User: The target is a DUF448 domain-containing protein from Actinomycetes bacterium: MSPVRTCVGCREQAPSNEMLRCTTDGIRVHFGRNEPGRGAWTHPLEACVTQADRRRAWSRALKVAGPLDTSALLEELLVKNGHERAV

The starting nanobody, numbered sequentially along the chain: QVQLVESGGGVVQPGRSLRLSCAASGSLSDLIVMGWYRQAPGKQRELVASIASGSGATNYADSVKGRFTISRDNSKNTMYLQMNSLKPEDTAVYYCYALLWEENESGRDYPLAYWGQGTQVTVSS

The two are predicted to dock like this:
């Protein structure tokens, strides 16, 4: 059973293997299951990422000053695989 | 690598039902979540429903709660979306997706989404 974590967006708990771990370099937030440093967790849902953005929850959860660039998170959630998508 | 194939779309009258299927092939060992998105002409793609790989916990868009049910049959690697009480605003191309952890060249894991080709659902008024 994976450890339980709290989603930074919706504040609901879930097993960590159903969530995405996020880290920061101080400027941007990226997903990274194995990256060193302080982590924050979100459900793999656009709504949770955007809710965390609206609340400025990323900076608080990751213990960094000022706003962080979270644009890569939504892009990473929707990145196509190596196969062509229809249209 | 994962391939997803949707089926079950069609043209129906308001109030009727459809059941969408998404057959998955390939390795699902690092699966995080599967789900359905939809996109109507001129609109952004929106999440409809999702189901977590381990617990089976579900999530639904407010616009479909109580009408749509997502489920998964692990023995067939197939996900379903039961769509009841269909409305004209449900008209869209429906895409299944699967999100997995993938490892890059340096060994860092990151989430990668796989998408199906889409199946058209049209609810005529």
């Amino acid at each position: 059973m994976s450890p339980v974590r709290t989603c930074v967006g919706c504040r609901e708990q879930a097993p960590s293997n159903e969530m995405l771990r996020c880290t920061t370099d101080g400027i941007r937030v990226h997903f990274g299951r194995n990256e060193p440093g302080r982590g924050a967790w979100t459900h793999p849902l656009e709504a949770c990422v955007t809710q965390a953005d609206r609340r400025r929850a990323w900076s608080r959860a990751l213990k960094v000053a000022g706003p962080l660039d979270t644009s890569a998170l939504l892009e990473e959630l929707l990145v196509k695989n190596g196969h062509e998508r229809a249209v | 690598q994962v391939q997803l194939v949707e089926s079950g779309g069609g043209v129906v009258q308001p109030g009727r039902s459809l059941r969408l299927s998404c057959a998955a092939s390939g390795s699902l060992s690092d699966l995080i979540v599967m789900g359905w998105y939809r996109q109507a002409p001129g609109k952004q793609r929106e999440l409809v429903a999702s189901i977590a790989s381990g617990s089976g916990a579900t999530n639904y868009a407010d616009s479909v709660k109580g009408r749509f049910t997502i489920s998964r049959d692990n023995s067939k690697n197939t996900m379903y979306l039961q769509m009841n009480s269909l409305k004209p605003e449900d008209t869209a191309v429906y895409y299944c997706y699967a999100l997995l952890w993938e490892e890059n060249e340096s060994g860092r894991d990151y989430p990668l989404a796989y998408w199906g080709q889409g199946t058209q659902v049209t609810v005529s008024s």

Reply: All structures and outcomes here are computational, coming from predictions and not from assays.

User: Would D109E/A113M be a step backward for this binder?

Reply: No, a predicted step forward, making this candidate the incumbent. In CDR3, the longer E109 keeps the salt bridge to target R33 and adds a backbone hydrogen bond with it. Binder A113 rested on target L78, whereas M113 only grazes L77, N81 and H83. The contacts point to E109, though neither mutation is tested alone.

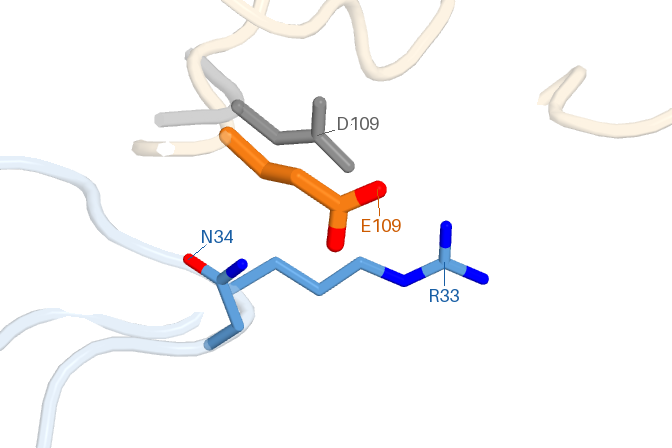
D109E beside target R33 and N34, with the old side chain gray, the new one orange and target residues blue. These views use one predicted model apiece and draw its polar contacts as dashes; a bond that most other predictions lack is treated as absent in the text.

User: How does N104D/Y110L/Y114F alter recognition of the target?

Reply: Predicted recognition is about the same, so the incumbent stays. None of these CDR3 positions had a steady contact. D104 still has none, L110 brushes target F31 and G32, and F114 brushes N81, while binder W101 loses F31.

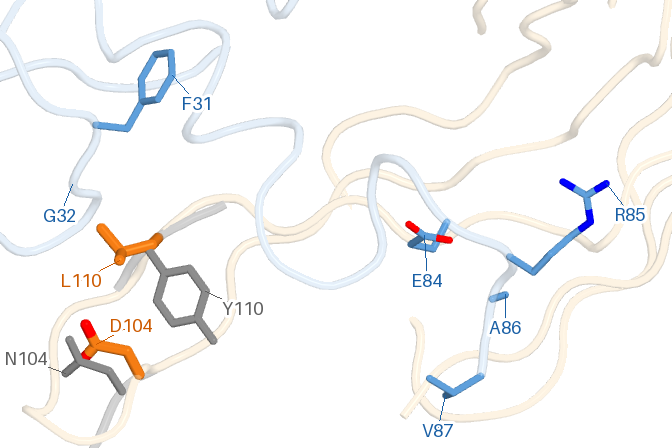
Y110L and N104D with target F31, G32 and E84 to V87.

User: Does A52F/R108S reduce binding?

Reply: Yes, predicted binding falls sharply, and no reliable complex emerges. Binder A52, in CDR2, sat against target E18, where phenylalanine may fit poorly. Serine cannot reproduce the salt bridge from CDR3's R108 to target E35. Either could be responsible.

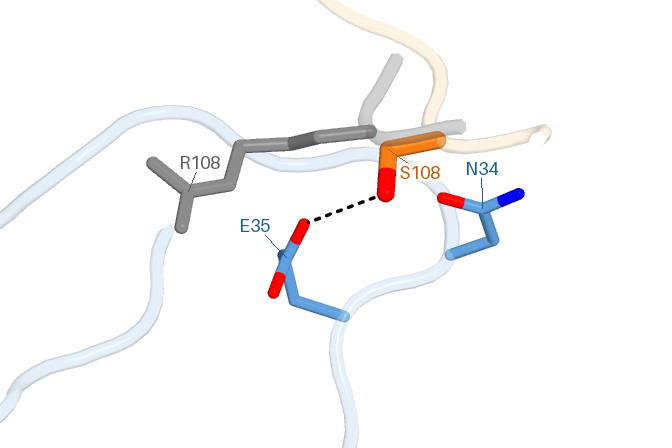
R108S near target N34 and E35.

User: Would S55G/R108N set the binder back?

Reply: Yes, modelled binding worsens. S55, in CDR2, hydrogen-bonded to target E18, but glycine has no hydroxyl and loses contact. The shorter, neutral N108 only skims target N34 and E35, without the salt bridge. Losing these polar links to glutamates plausibly explains the decline.

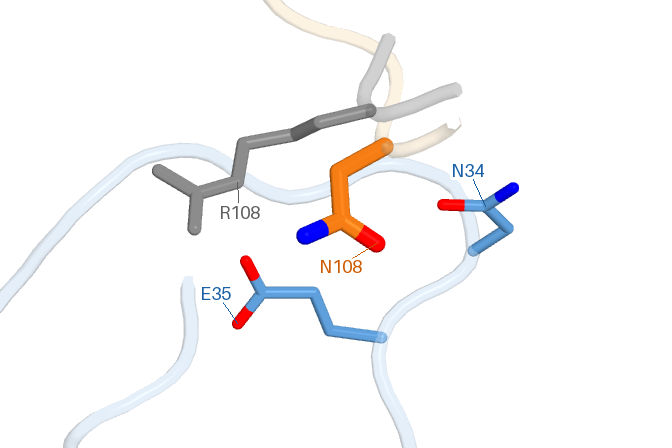
R108N near target N34 and E35.

User: What does I32V/A57Y/P111S do to recognition?

Reply: It is predicted to worsen greatly, leaving the binder's placement uncertain. I32 in CDR1 lay against target E18, A57 in CDR2 grazed it, and P111 in CDR3 covered target L20 and F31. Serine gives up proline's rigidity and nonpolar surface, but trimming I32 or enlarging A57 could also matter.

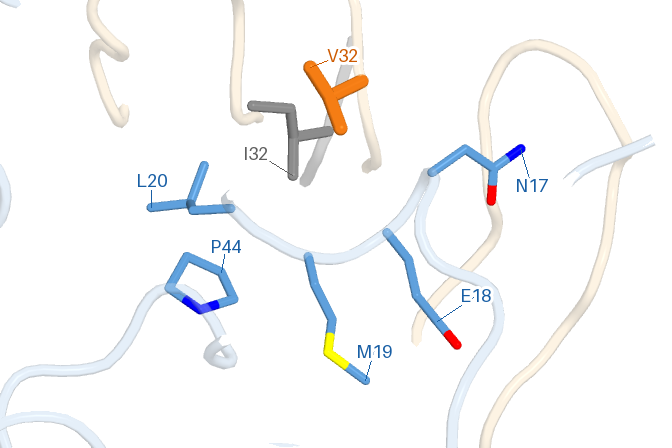
I32V with target N17 to L20 and P44.

User: Does A52K/Y110F weaken binding?

Reply: Yes, heavily, in the prediction. Binder K52 lies against target E18 as alanine did, forming no salt bridge despite its charge. Position 110 remains without a steady contact. The binder shifts and its M113 reaches target K80, but these contacts do not explain the loss.

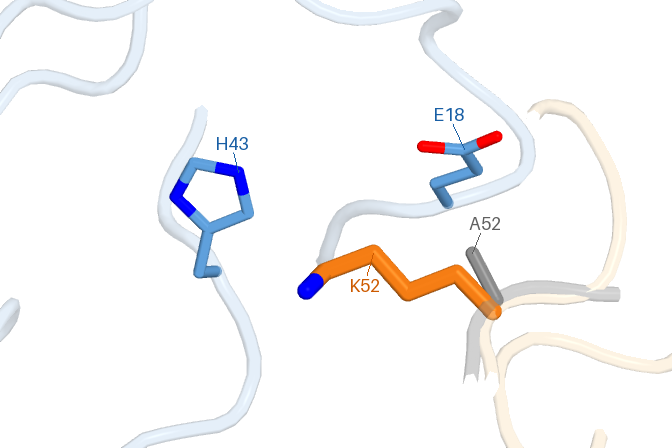
A52K near target E18 and H43.

User: Would A52L/L112Y/M113A be a step backward?

Reply: No, predicted binding improves, and this becomes the incumbent. Binder L52 reaches target P44 as well as E18. In CDR3, Y112 lies against target K80 and N81, where leucine only grazed N81 and G82, and the restored A113 regains L78. The binder repositions: its I32 moves from E18 onto L20 and P44, and framework Y37 hydrogen-bonds to target E46. Better packing overall may be the reason.

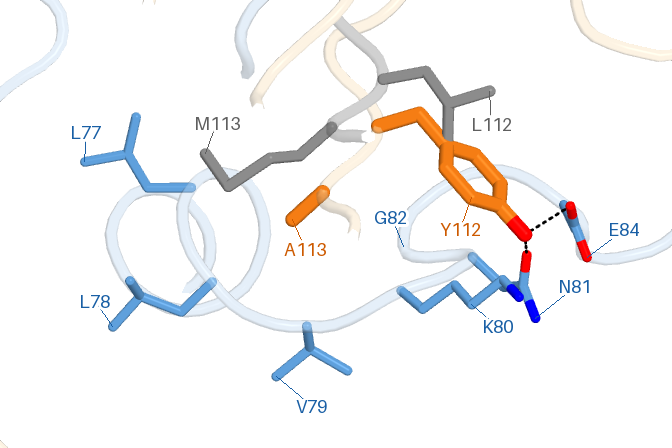
M113A and L112Y along target L77 to G82.

User: How does L99V/Y112F affect recognition?

Reply: Modelled recognition is far worse. In CDR3, L99 leaned on target L77, but the shorter valine loses steady contact. F112, lacking tyrosine's hydroxyl, leaves target K80 and N81. As the binder moves, its Y37 also loses E46 and L78, so the damage appears to spread beyond the mutations.

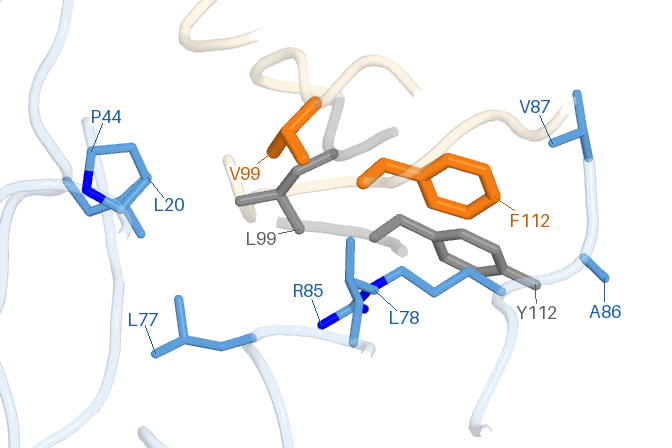
Y112F and L99V with target L20, P44, L77 and L78.

User: Does S55G/Y112F reduce binding?

Reply: Yes, the prediction is weaker. This time binder F112 keeps tyrosine's packing on target K80 and N81, while G55 loses the hydrogen bond to E18. The binder shifts, and its R108 and E109 rearrange their contacts with target N34. Both candidates carrying S55G decline, suggesting that the serine matters.

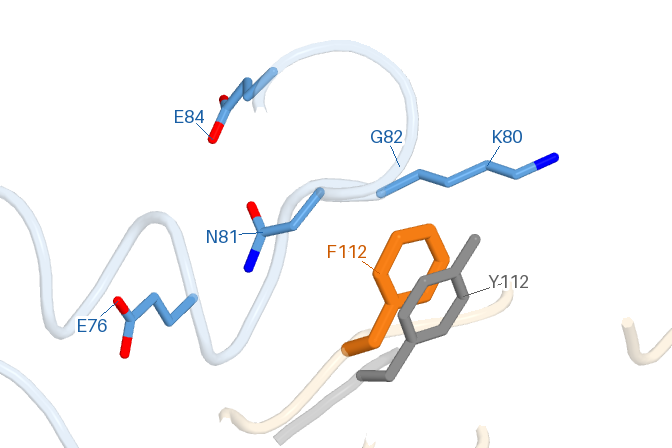
Y112F beside target K80, N81 and G82.

User: Would L99F/G107A cost the binder ground?

Reply: Yes, a great deal, as computed. Binder F99 still meets target L77, and A107 in CDR3 gains a backbone hydrogen bond to N34, which glycine only brushed. Yet the binder shifts, and its Y37 again loses E46 and L78. With the valine result, this hints that position 99 suits leucine's size and shape.

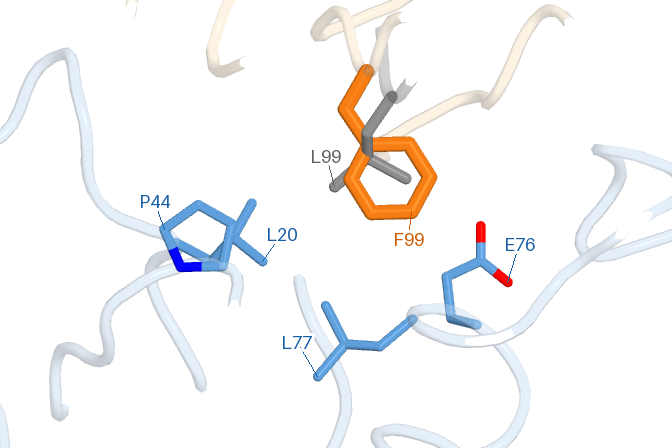
L99F among target L20, P44, E76 and L77.

User: How does I32Q/S55L change recognition?

Reply: Predicted recognition worsens. Binder Q32 trades nonpolar packing on target L20 and P44 for hydrogen bonds to the backbone of N17 and M19. L55 cannot keep serine's bond to E18. In the shifted complex, binder S50 picks up E18, but V33 loses P44 and Y37 loses E46. The new bonds apparently fail to compensate.

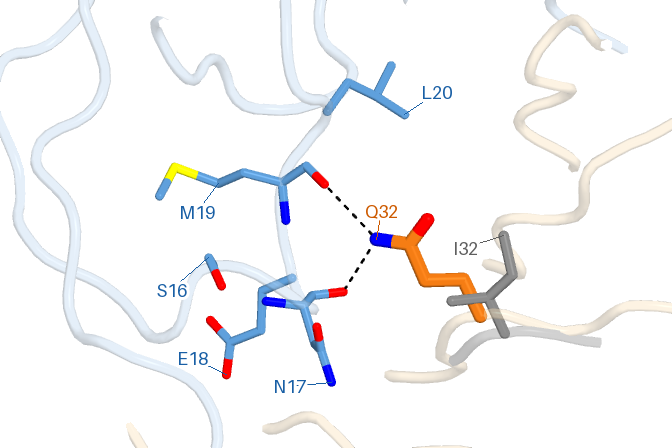
I32Q near target S16 to L20, with the old binder laid onto the new pose.

User: Does S55N/L99F lower binding?

Reply: Yes, predicted binding drops steeply, with no dependable structure to inspect. The mutations replace the binder's hydrogen-bond donor to target E18 and its leucine against L77. L99F recurs in another large loss, though asparagine may also be a poor substitute for the smaller serine.

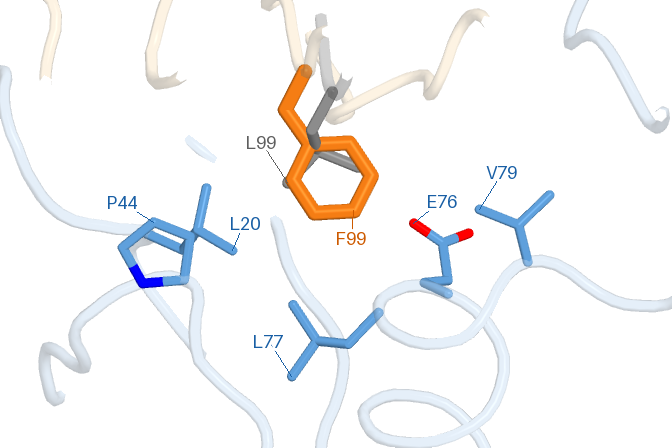
L99F near target L20, P44, L77 and V79.

User: Would G54A/Y112N be a step backward?

Reply: No, a modelled step forward, and it takes over as the incumbent. In CDR2, A54 sets a methyl group against target N17, where glycine had no steady contact. Binder N112 swaps ring packing on K80 and N81 for a hydrogen bond to the N81 backbone. The binder shifts and its Y114 takes up K80, perhaps making the ring at 112 dispensable.

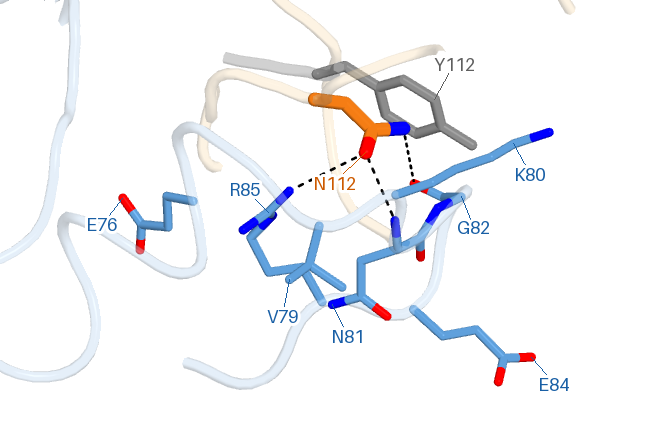
Y112N beside target V79 to G82.

User: How does V33I/R108Y/N112Y alter recognition?

Reply: Predicted recognition is essentially unchanged, and the incumbent stands. In CDR1, I33 meets target P44 as valine did. Binder R108 lay against target H30 and E35, while tyrosine covers N34, E35 and P36, so a positive charge seems optional. Binder Y112 trades the N81 hydrogen bond for packing on K80. Gains and losses may cancel.

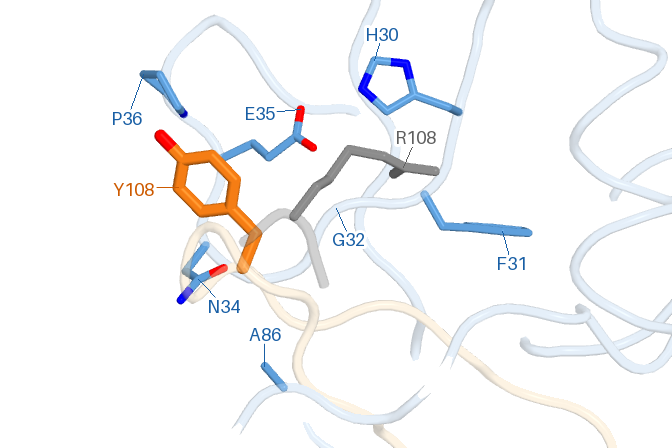
R108Y with target H30 and N34 to P36.

User: Does D30G/L52A reduce binding?

Reply: No, predicted binding increases, making this the incumbent. G30 in CDR1 gives up a salt bridge to target R33, and binder A52 leaves P44 and only skims E18. Elsewhere, binder E109 regains its packing and backbone bond with R33, and L99 gains target L20. The smaller residues may let CDR3 settle better, although the contacts they lose do not themselves explain the gain.

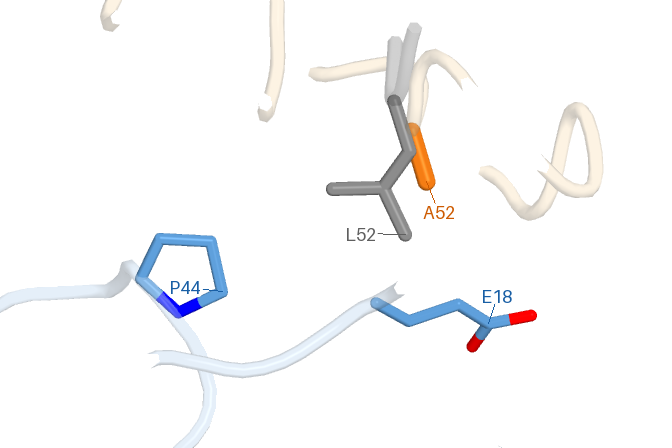
L52A near target E18 and P44.

User: Would G30N/N112L set the binder back?

Reply: Yes, badly, in the model. Binder N30 only brushes target R33. L112 rests against target N81 but cannot make asparagine's hydrogen bonds to it. The binder shifts, its I32 losing P44 and its Y110 losing a hydrogen bond to E35. The lost polar contacts are a plausible cause, though G30N may contribute.

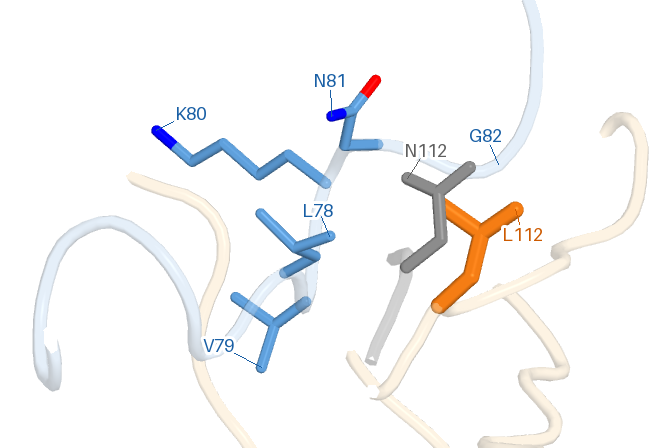
N112L beside target L78 to G82.

User: Which design comes out best?

Reply: The incumbent after D30G/L52A, which is predicted to bind far better than the start, with a confidently modelled interface. Its net mutations are D30G/G54A/D109E/L112N.

Its sequence is: QVQLVESGGGVVQPGRSLRLSCAASGSLSGLIVMGWYRQAPGKQRELVASIASASGATNYADSVKGRFTISRDNSKNTMYLQMNSLKPEDTAVYYCYALLWEENESGREYPNAYWGQGTQVTVSS

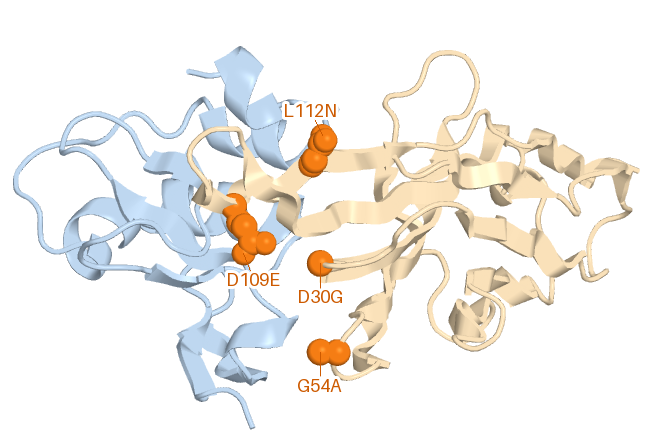
The whole final complex, with the target pale blue, the binder pale orange and side chains differing from the start as orange spheres.

User: What does this target want from a binder?

Reply: The predictions favor nonpolar packing surrounded by well-placed polar contacts, though mutations always come in groups, so single-position preferences are inferences. Binder I32, V33, L99, W101 and P111 together cover target L20, F31, G32, P44 and L77. Binder A113, Y37 and W115 gather on target L78, with Y37 also bonding to E46.

Around that core, the predictions favor glutamate at binder position 109 for target R33, serine at 55 for E18, and alanine at 54 against N17. Position 108 seems to need a large side chain, arginine or tyrosine, to reach E35. Position 112 does best with one able to hydrogen-bond, asparagine or tyrosine, near K80 and N81. Glycine serves at 30, and alanine or leucine at 52.

They argue against replacing binder S55 or L99, putting phenylalanine or lysine at 52, shortening 108, or returning 112 to leucine. Candidates that alter I32 or P111 also fare poorly, so that nonpolar core is best preserved.